# Fitting a nanobody to a helical surface of a DUF7674 protein

A surface that mixes greasy and charged side chains asks two things of a binder: cover the nonpolar groups, and leave the charges with water or a suitable partner. That was the problem at this mostly helical site on a DUF7674 family protein from Kitasatospora.

Target: MSRPDWVERLFSVDPILGEDDADLGITLLLARIGTNFSSNIHSIPRESQREILGIAEEVLESGDEEEKAAIATGFLEEILKAWDEGFDLKSLWEFVGPRSRSFCLDWNEFSGVASPEWMHQGQ

Starting nanobody: QVQLQESGGGLVQAGGSLRLSCAKSGRTDDIVKDGWFRQAPGKEREFVAAIRNLGGSTNYADSVKGRFTILRDKGMNTAYLQMNSLEPEDTAVYYCAAARFDSSGYRLIYFWGQGTQVTVSS

In silico complex, binder last:
Amino acid sequence: MSRPDWVERLFSVDPILGEDDADLGITLLLARIGTNFSSNIHSIPRESQREILGIAEEVLESGDEEEKAAIATGFLEEILKAWDEGFDLKSLWEFVGPRSRSFCLDWNEFSGVASPEWMHQGQ
Amino acid sequence: QVQLQESGGGLVQAGGSLRLSCAKSGRTDDIVKDGWFRQAPGKEREFVAAIRNLGGSTNYADSVKGRFTILRDKGMNTAYLQMNSLEPEDTAVYYCAAARFDSSGYRLIYFWGQGTQVTVSS
Repeated sequence: MSRPDWVERLFSVDPILGEDDADLGITLLLARIGTNFSSNIHSIPRESQREILGIAEEVLESGDEEEKAAIATGFLEEILKAWDEGFDLKSLWEFVGPRSRSFCLDWNEFSGVASPEWMHQGQ
Repeated sequence: QVQLQESGGGLVQAGGSLRLSCAKSGRTDDIVKDGWFRQAPGKEREFVAAIRNLGGSTNYADSVKGRFTILRDKGMNTAYLQMNSLEPEDTAVYYCAAARFDSSGYRLIYFWGQGTQVTVSS
């Protein structure tokens, strides 16, 4: 099954995000991208951080139902898991688009995680 | 769209165990997360546990970590809350919850069961 173009765009931003794995469904592949992104954030230039998060926002805006679910519950949710474990999401929040921000707040509420004030601010 | 029905509540002695069940019916194929919440008399509803349907990762309130376990069946039509080492402070009405995305694809809609009473006597 071929991947949507935006998945290939994600991998092309920085090789540290990894490579496609045909044995994974798209949501689990995006979770792995989220893990590689958060775990290696200091090796990713700020411009690339903005681009990666911008692609996620584009998918939430323009993707079909399956693509939106995959980027949200794979990539964004994995970043939130990393944040719970100490990842510095605050420093990137300016790159997180409005739809991505809304998902983060909703997921924290359902998961019982308090959203700090800086997650409510911006843009 | 989706209906949730809790069962398994009751009266139990401190130190005891109960297992709550949450049967889901209706449109269940796009549920992304299952959870349990509780409400004690005179208090606000509080989070207990959640499980991500894809990948199966879990999250727990600090007050129940190590004592409670959220589980689901293979078809993900039933979620469970295994409650061990129960304390009087766990006395509450327990609600199961499920979440799916709304038509925008990134906002969550929550569905709630009717609740089941758990009473822990000292």

Every structure here came from a model, and every effect on binding was computed from those structures rather than measured. Numbering is sequential along each chain, with no antibody scheme. All mutations were in the nanobody, whose binding loops are CDR1, CDR2 and CDR3. Each trial was built on and compared with the best design so far, called the parent.

## 1. V32I, A50W and L108Y

The first trial enlarged one residue in each of the three loops. The starting nanobody could not be placed reliably on the target, so the old residues had no assignable contacts.

Predicted binding was reduced, and the starting design remained the parent. The variant's placement was also uncertain, leaving no structural explanation.

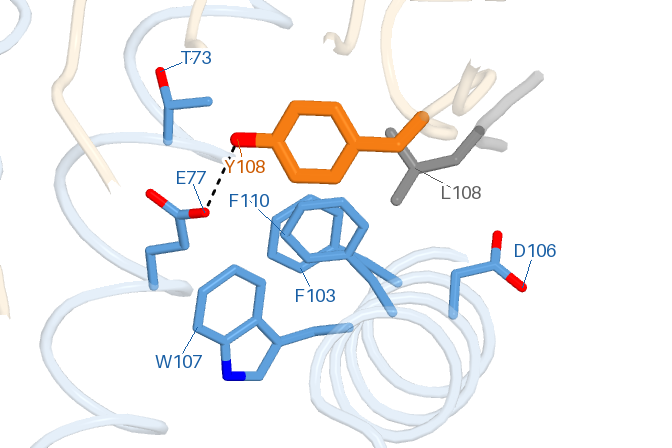
L108Y, with the old side chain gray, the new one orange, and target T73, E77, F103, D106, W107 and F110 blue. Each close-up shows one of several predicted models, with close polar atoms joined by dashes; a bond that most other predictions lack is treated as absent in the text.

## 2. S103A and G105A

Two CDR3 residues, neither with a dependable position against the target, became alanine.

The modelled interaction got stronger, and both mutations were carried forward. The nanobody now had a credible pose, with A103 against target E65 and K68, while A105 made no lasting contact. Replacing glycine restricts the backbone and may have steadied the loop, although this trial could not separate the two mutations.

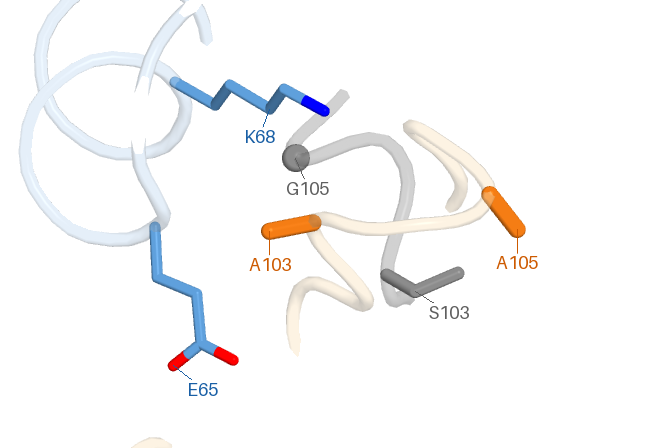
S103A and G105A near target E65 and K68, with the old binder laid onto the new pose.

## 3. Y106P

CDR3 residue Y106, which rested against target R99, was changed to proline.

Predicted binding improved greatly, making this the new parent. P106 kept the contact with target R99 and also reached target L60. Its compact nonpolar ring probably fitted this spot better than tyrosine, and its constrained backbone may have helped hold the loop in shape.

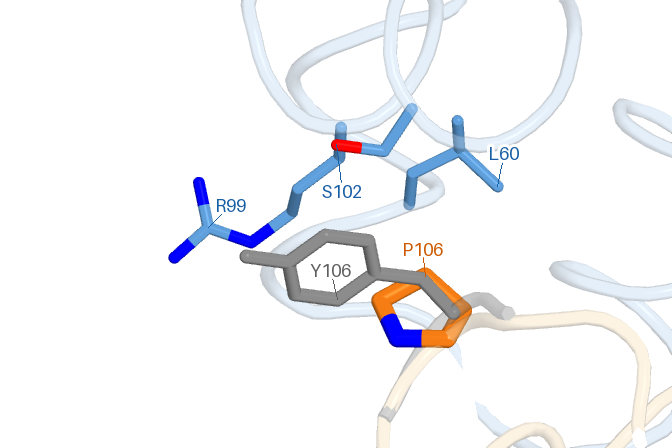
Y106P beside target L60, R99 and S102.

## 4. K33Q and A98Y

In CDR1, K33 lay against target W107 and F110 and hydrogen-bonded to target S111. It became glutamine, while CDR3 residue A98, which only grazed target F110, became tyrosine.

The pair was predicted to be advantageous and was kept. Q33 retained the aromatic contacts without the hydrogen bond, and Y98 still only grazed the target. Elsewhere, binder R52 met target K81, binder R107 met target S102, and binder N59 hydrogen-bonded to the backbone of target S111. A neutral amide plausibly cost less to bury beside aromatic rings than a charged lysine.

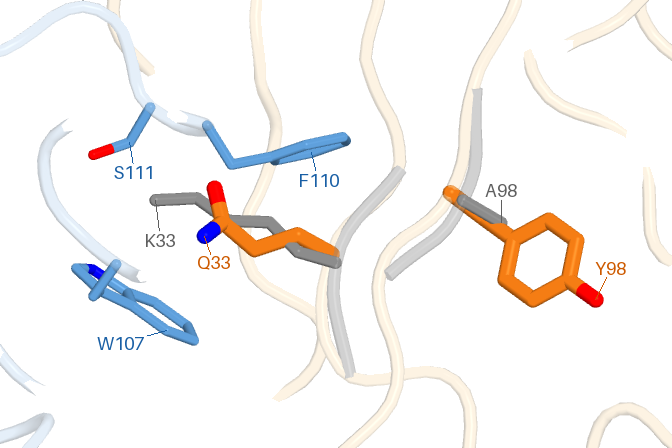
K33Q and A98Y with target W107, F110 and S111.

## 5. D29F

Phenylalanine replaced D29, a CDR1 residue with no consistent target partner.

This variant was predicted to bind more weakly and was dropped. F29 found no partner either, although binder L108 gained contact with target F103. The contacts did not explain the decline.

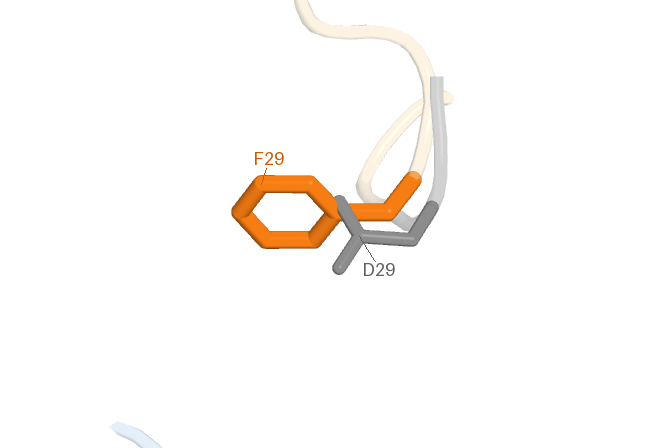
D29F, with no target residue close enough to be drawn.

## 6. Q33V and A99M

Q33, lying on target W107 and F110, became valine. A99 in CDR3, also against target F110, became methionine.

Predicted binding fell sharply, so the parent stayed. Both new side chains touched target W107 and F110, but binder V32 lost target W107, binder F101 lost target F103, and binder R52 lost target K81. The reshaped pair may have displaced its neighbours, which gains elsewhere, including a hydrogen bond from binder Y110 to target E109, did not offset.

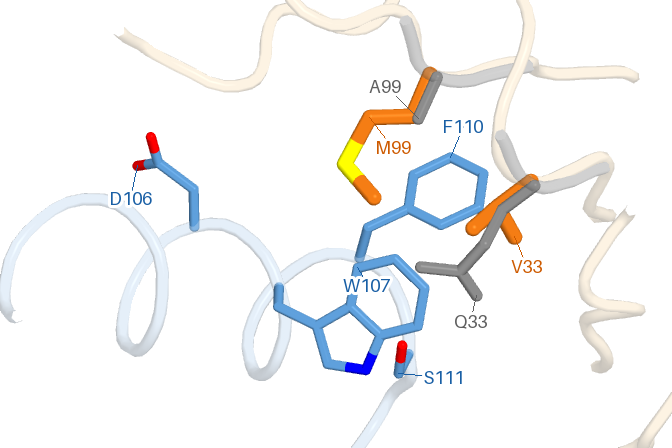
Q33V and A99M among target D106, W107, F110 and S111.

## 7. D34Y and A103Y

Tyrosines replaced D34 in CDR1, which brushed target F110, and A103, which touched target E65 and K68 and hydrogen-bonded to the latter through its own backbone.

The result was far inferior by the score and was discarded. Y103 preserved those interactions, but Y34 had no steady partner, and binder R52, R107 and Y110 lost packing against target K81, S102 and E109, respectively. The added bulk may have shifted the wider interface.

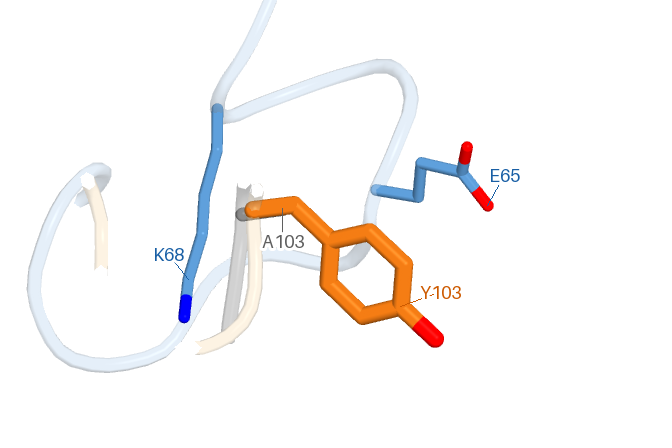
A103Y next to target E65 and K68.

## 8. N53R and Y98A

N53 in CDR2, without a regular target contact, became arginine. Y98, at the fringe of target F110, returned to alanine.

Predicted binding was essentially unchanged, and the parent was retained. Neither position gained a contact. Target E65 acquired a salt bridge with binder R27, but also a nearby like charge, binder D30. Unless the mutations cancelled each other, the tyrosine was dispensable, pointing to K33Q as the likelier contributor in trial 4.

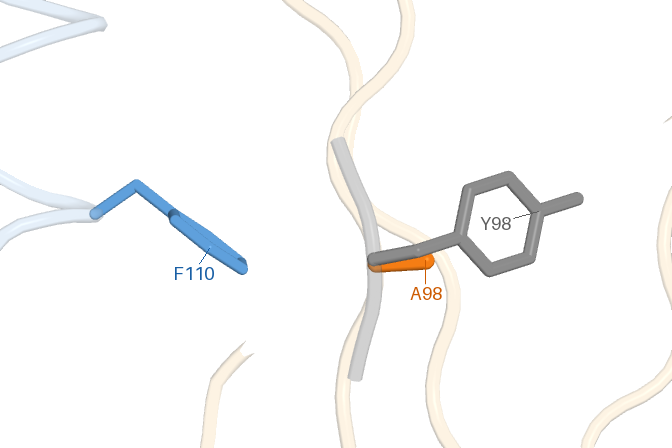
Y98A beside target F110.

## 9. L54F, P106N and L108F

L54 in CDR2 touched target L28, and P106 touched target L60 and R99. L108 in CDR3 lay against target D106 and W107, its backbone hydrogen-bonded to that aspartate. Both leucines became phenylalanine, and the proline became asparagine.

The modelled interaction became much weaker, and nothing was kept. No reliable pose remained. Losing the proline was a reasonable suspect given trial 3, but either larger ring could also have disrupted the fit.

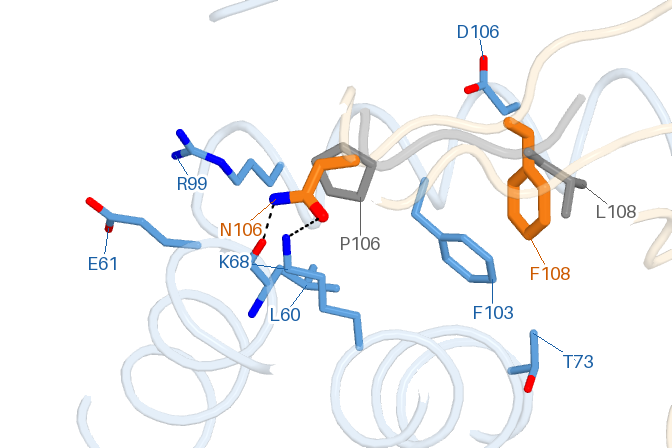
L108F and P106N, with target residues including L60, R99, F103 and D106.

## 10. A103S

A103, set against target E65 and K68, reverted to the original serine.

The change was predicted to be tolerated, with no clear gain, so alanine stayed. Serine kept the same packing and the backbone hydrogen bond to target K68. Either small residue apparently sufficed, suggesting that G105A mattered more in trial 2, though the surrounding sequence had since changed.

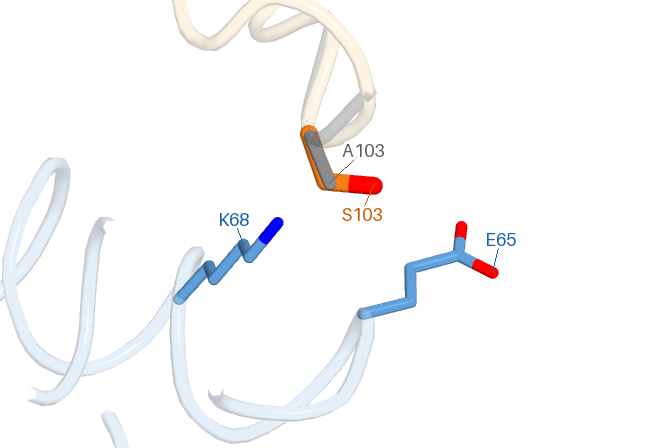
A103S with target E65 and K68.

## 11. Y98V, A103E and L108N

Three CDR3 positions changed together. Y98 had skimmed target F110, A103 had met target E65 and K68, and L108 had covered target D106 and W107.

The combination was predicted to be severely damaging and was dropped. The nanobody could no longer be placed with confidence. Glutamate may have been repelled by target E65, and asparagine was probably a poor substitute for leucine beside a tryptophan, but no mutation was isolated.

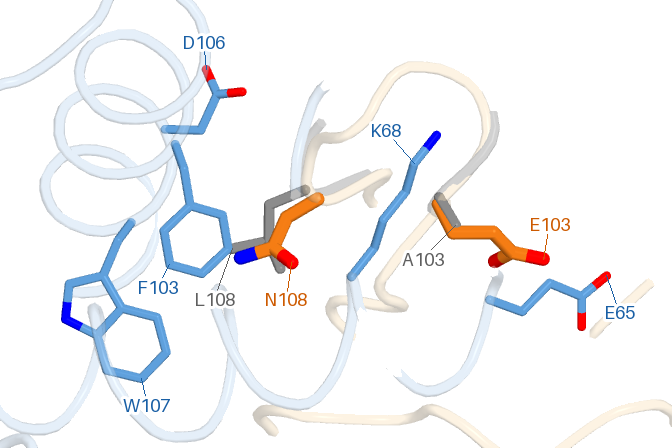
A103E and L108N with target E65, K68, F103, D106 and W107.

## 12. A99G and F101M

A99, against target F110, was trimmed to glycine. Methionine replaced F101, whose ring projected from CDR3 among target K68, A69, A72, T73 and F103.

Predicted binding was greatly reduced, and the parent stood. G99 lost its contact, M101 no longer reached target T73, and binder V32, R52 and R107 also lost packing. Removing a methyl group and exchanging a flat ring for a flexible chain probably left the loop looser and the surface less well filled.

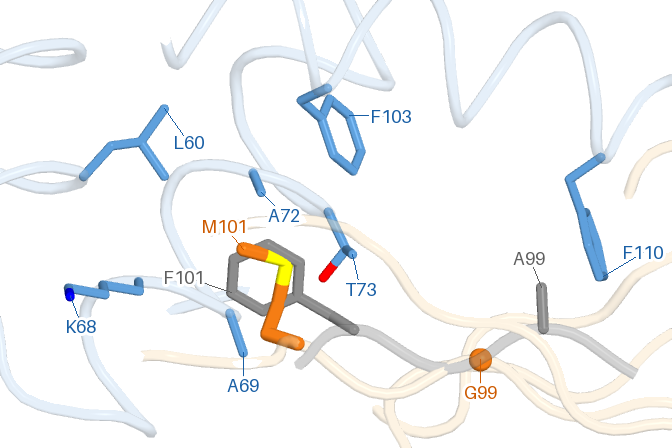
F101M and A99G, with target residues including K68, A69, A72, T73, F103 and F110.

## 13. D34F, A97T and Y98Q

All three mutated positions bordered target F110: A97 in CDR3 packed against it, while D34 and Y98 made only glancing contact.

This design was inferior by the score and was set aside. None of the new residues held a steady contact, and binder framework residue F37 also lost target F110. Hydrogen bonds appeared to target S111 and the backbone of target F110, but apparently could not replace close packing around the ring.

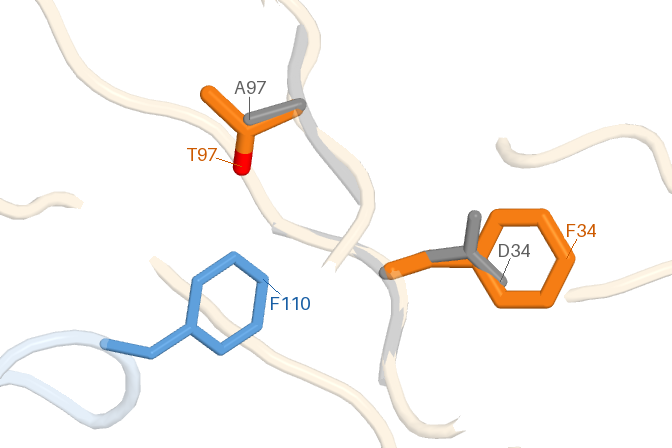
A97T and D34F around target F110.

## 14. S57Y

S57 in CDR2, just within reach of target K81, became tyrosine.

The modelled interaction weakened, so serine stayed. Y57 did pack against target K81, and binder Q33 and L108 gained contacts, but binder V32 lost target W107. Accommodating the ring may have cost more valuable packing on that tryptophan.

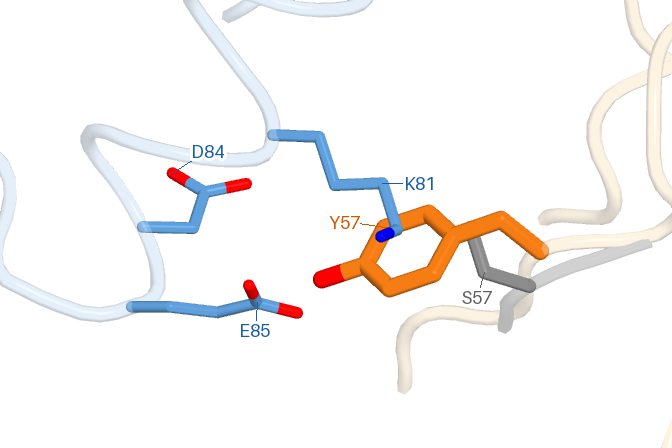
S57Y near target K81, D84 and E85.

## 15. I31V, Y98A and Y110F

I31 in CDR1, which had no stable contact, became valine, and Y98, marginal to target F110, became alanine. Binder Y110 in CDR3 became phenylalanine; it had touched target E109 and F110 and hydrogen-bonded to the backbone of target D106.

The variant was predicted to bind more tightly and became the parent. Binder F110 gave up the hydrogen bond but packed against target D106, E109 and F110, while V31 and A98 gained nothing. Binder L108 reached target F103, as it had in several unsuccessful variants, and binder D30 approached the like-charged target E65. Shedding a hydroxyl may have let the ring settle better, though the credit belonged to the set.

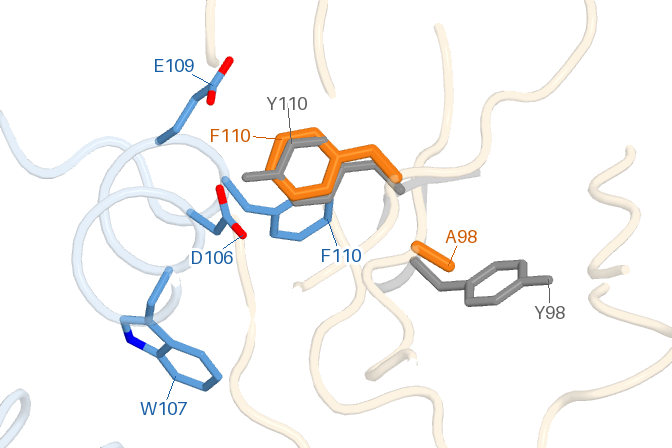
Y110F and Y98A with target D106, W107, E109 and F110.

## 16. D34S and F101G

D34, at the edge of target F110, became serine. F101, nestled among target K68, A69, A72, T73 and F103, became glycine.

Predicted binding dropped steeply, and neither mutation was kept. S34 still brushed the target, but G101 had no persistent contact, and binder A103 lost both its packing and its hydrogen bond with target K68. Removal of the ring was the likelier cause, apparently loosening the adjoining loop too.

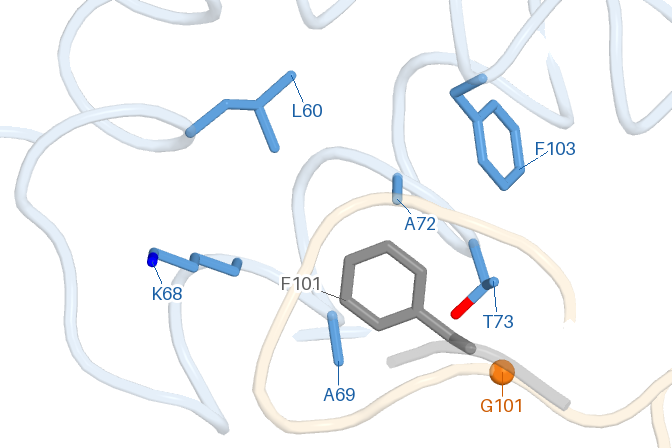
F101G with target L60, K68, A69, A72, T73 and F103.

## What this target wants from a binder

The best design came from trial 15 and was predicted to bind far more tightly than the start. It carried I31V, K33Q, S103A, G105A, Y106P and Y110F.

Final nanobody: QVQLQESGGGLVQAGGSLRLSCAKSGRTDDVVQDGWFRQAPGKEREFVAAIRNLGGSTNYADSVKGRFTILRDKGMNTAYLQMNSLEPEDTAVYYCAAARFDASAPRLIFFWGQGTQVTVSS

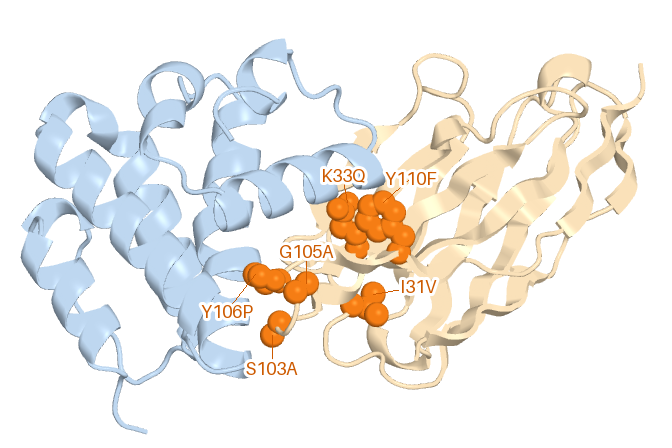
The final complex, with the target pale blue, the binder pale orange, and side chains that differ from the start as orange spheres.

The predictions favored a restrained CDR3 presenting nonpolar side chains: F101 against the target helix spanning K68 to T73, P106 on target L60 and R99, L108 on target F103 and W107, and binder F110 beside target E109 and F110. Alanine or serine suited binder position 103, where the backbone supplied the hydrogen bond.

Around target W107 and F110, the preferred designs combined neutral Q33 and small A97 and A99 with packing from V32 and F37. Polar contacts completed the final model, though the residues making them were never mutated: binder R52 formed salt bridges with target E77 and E78, binder R107 paired with target D106, and binder N59 hydrogen-bonded to the backbone of target S111.

The predictions disfavored variants that replaced binder F101, P106 or L108, enlarged A97 or A99, or put bulk or negative charge at position 103, although all these changes came in combinations. New aromatic rings at binder positions 29 and 57 were each unfavorable alone. Overall, preserving the close fit around the target's aromatic residues appeared to matter more than adding contacts.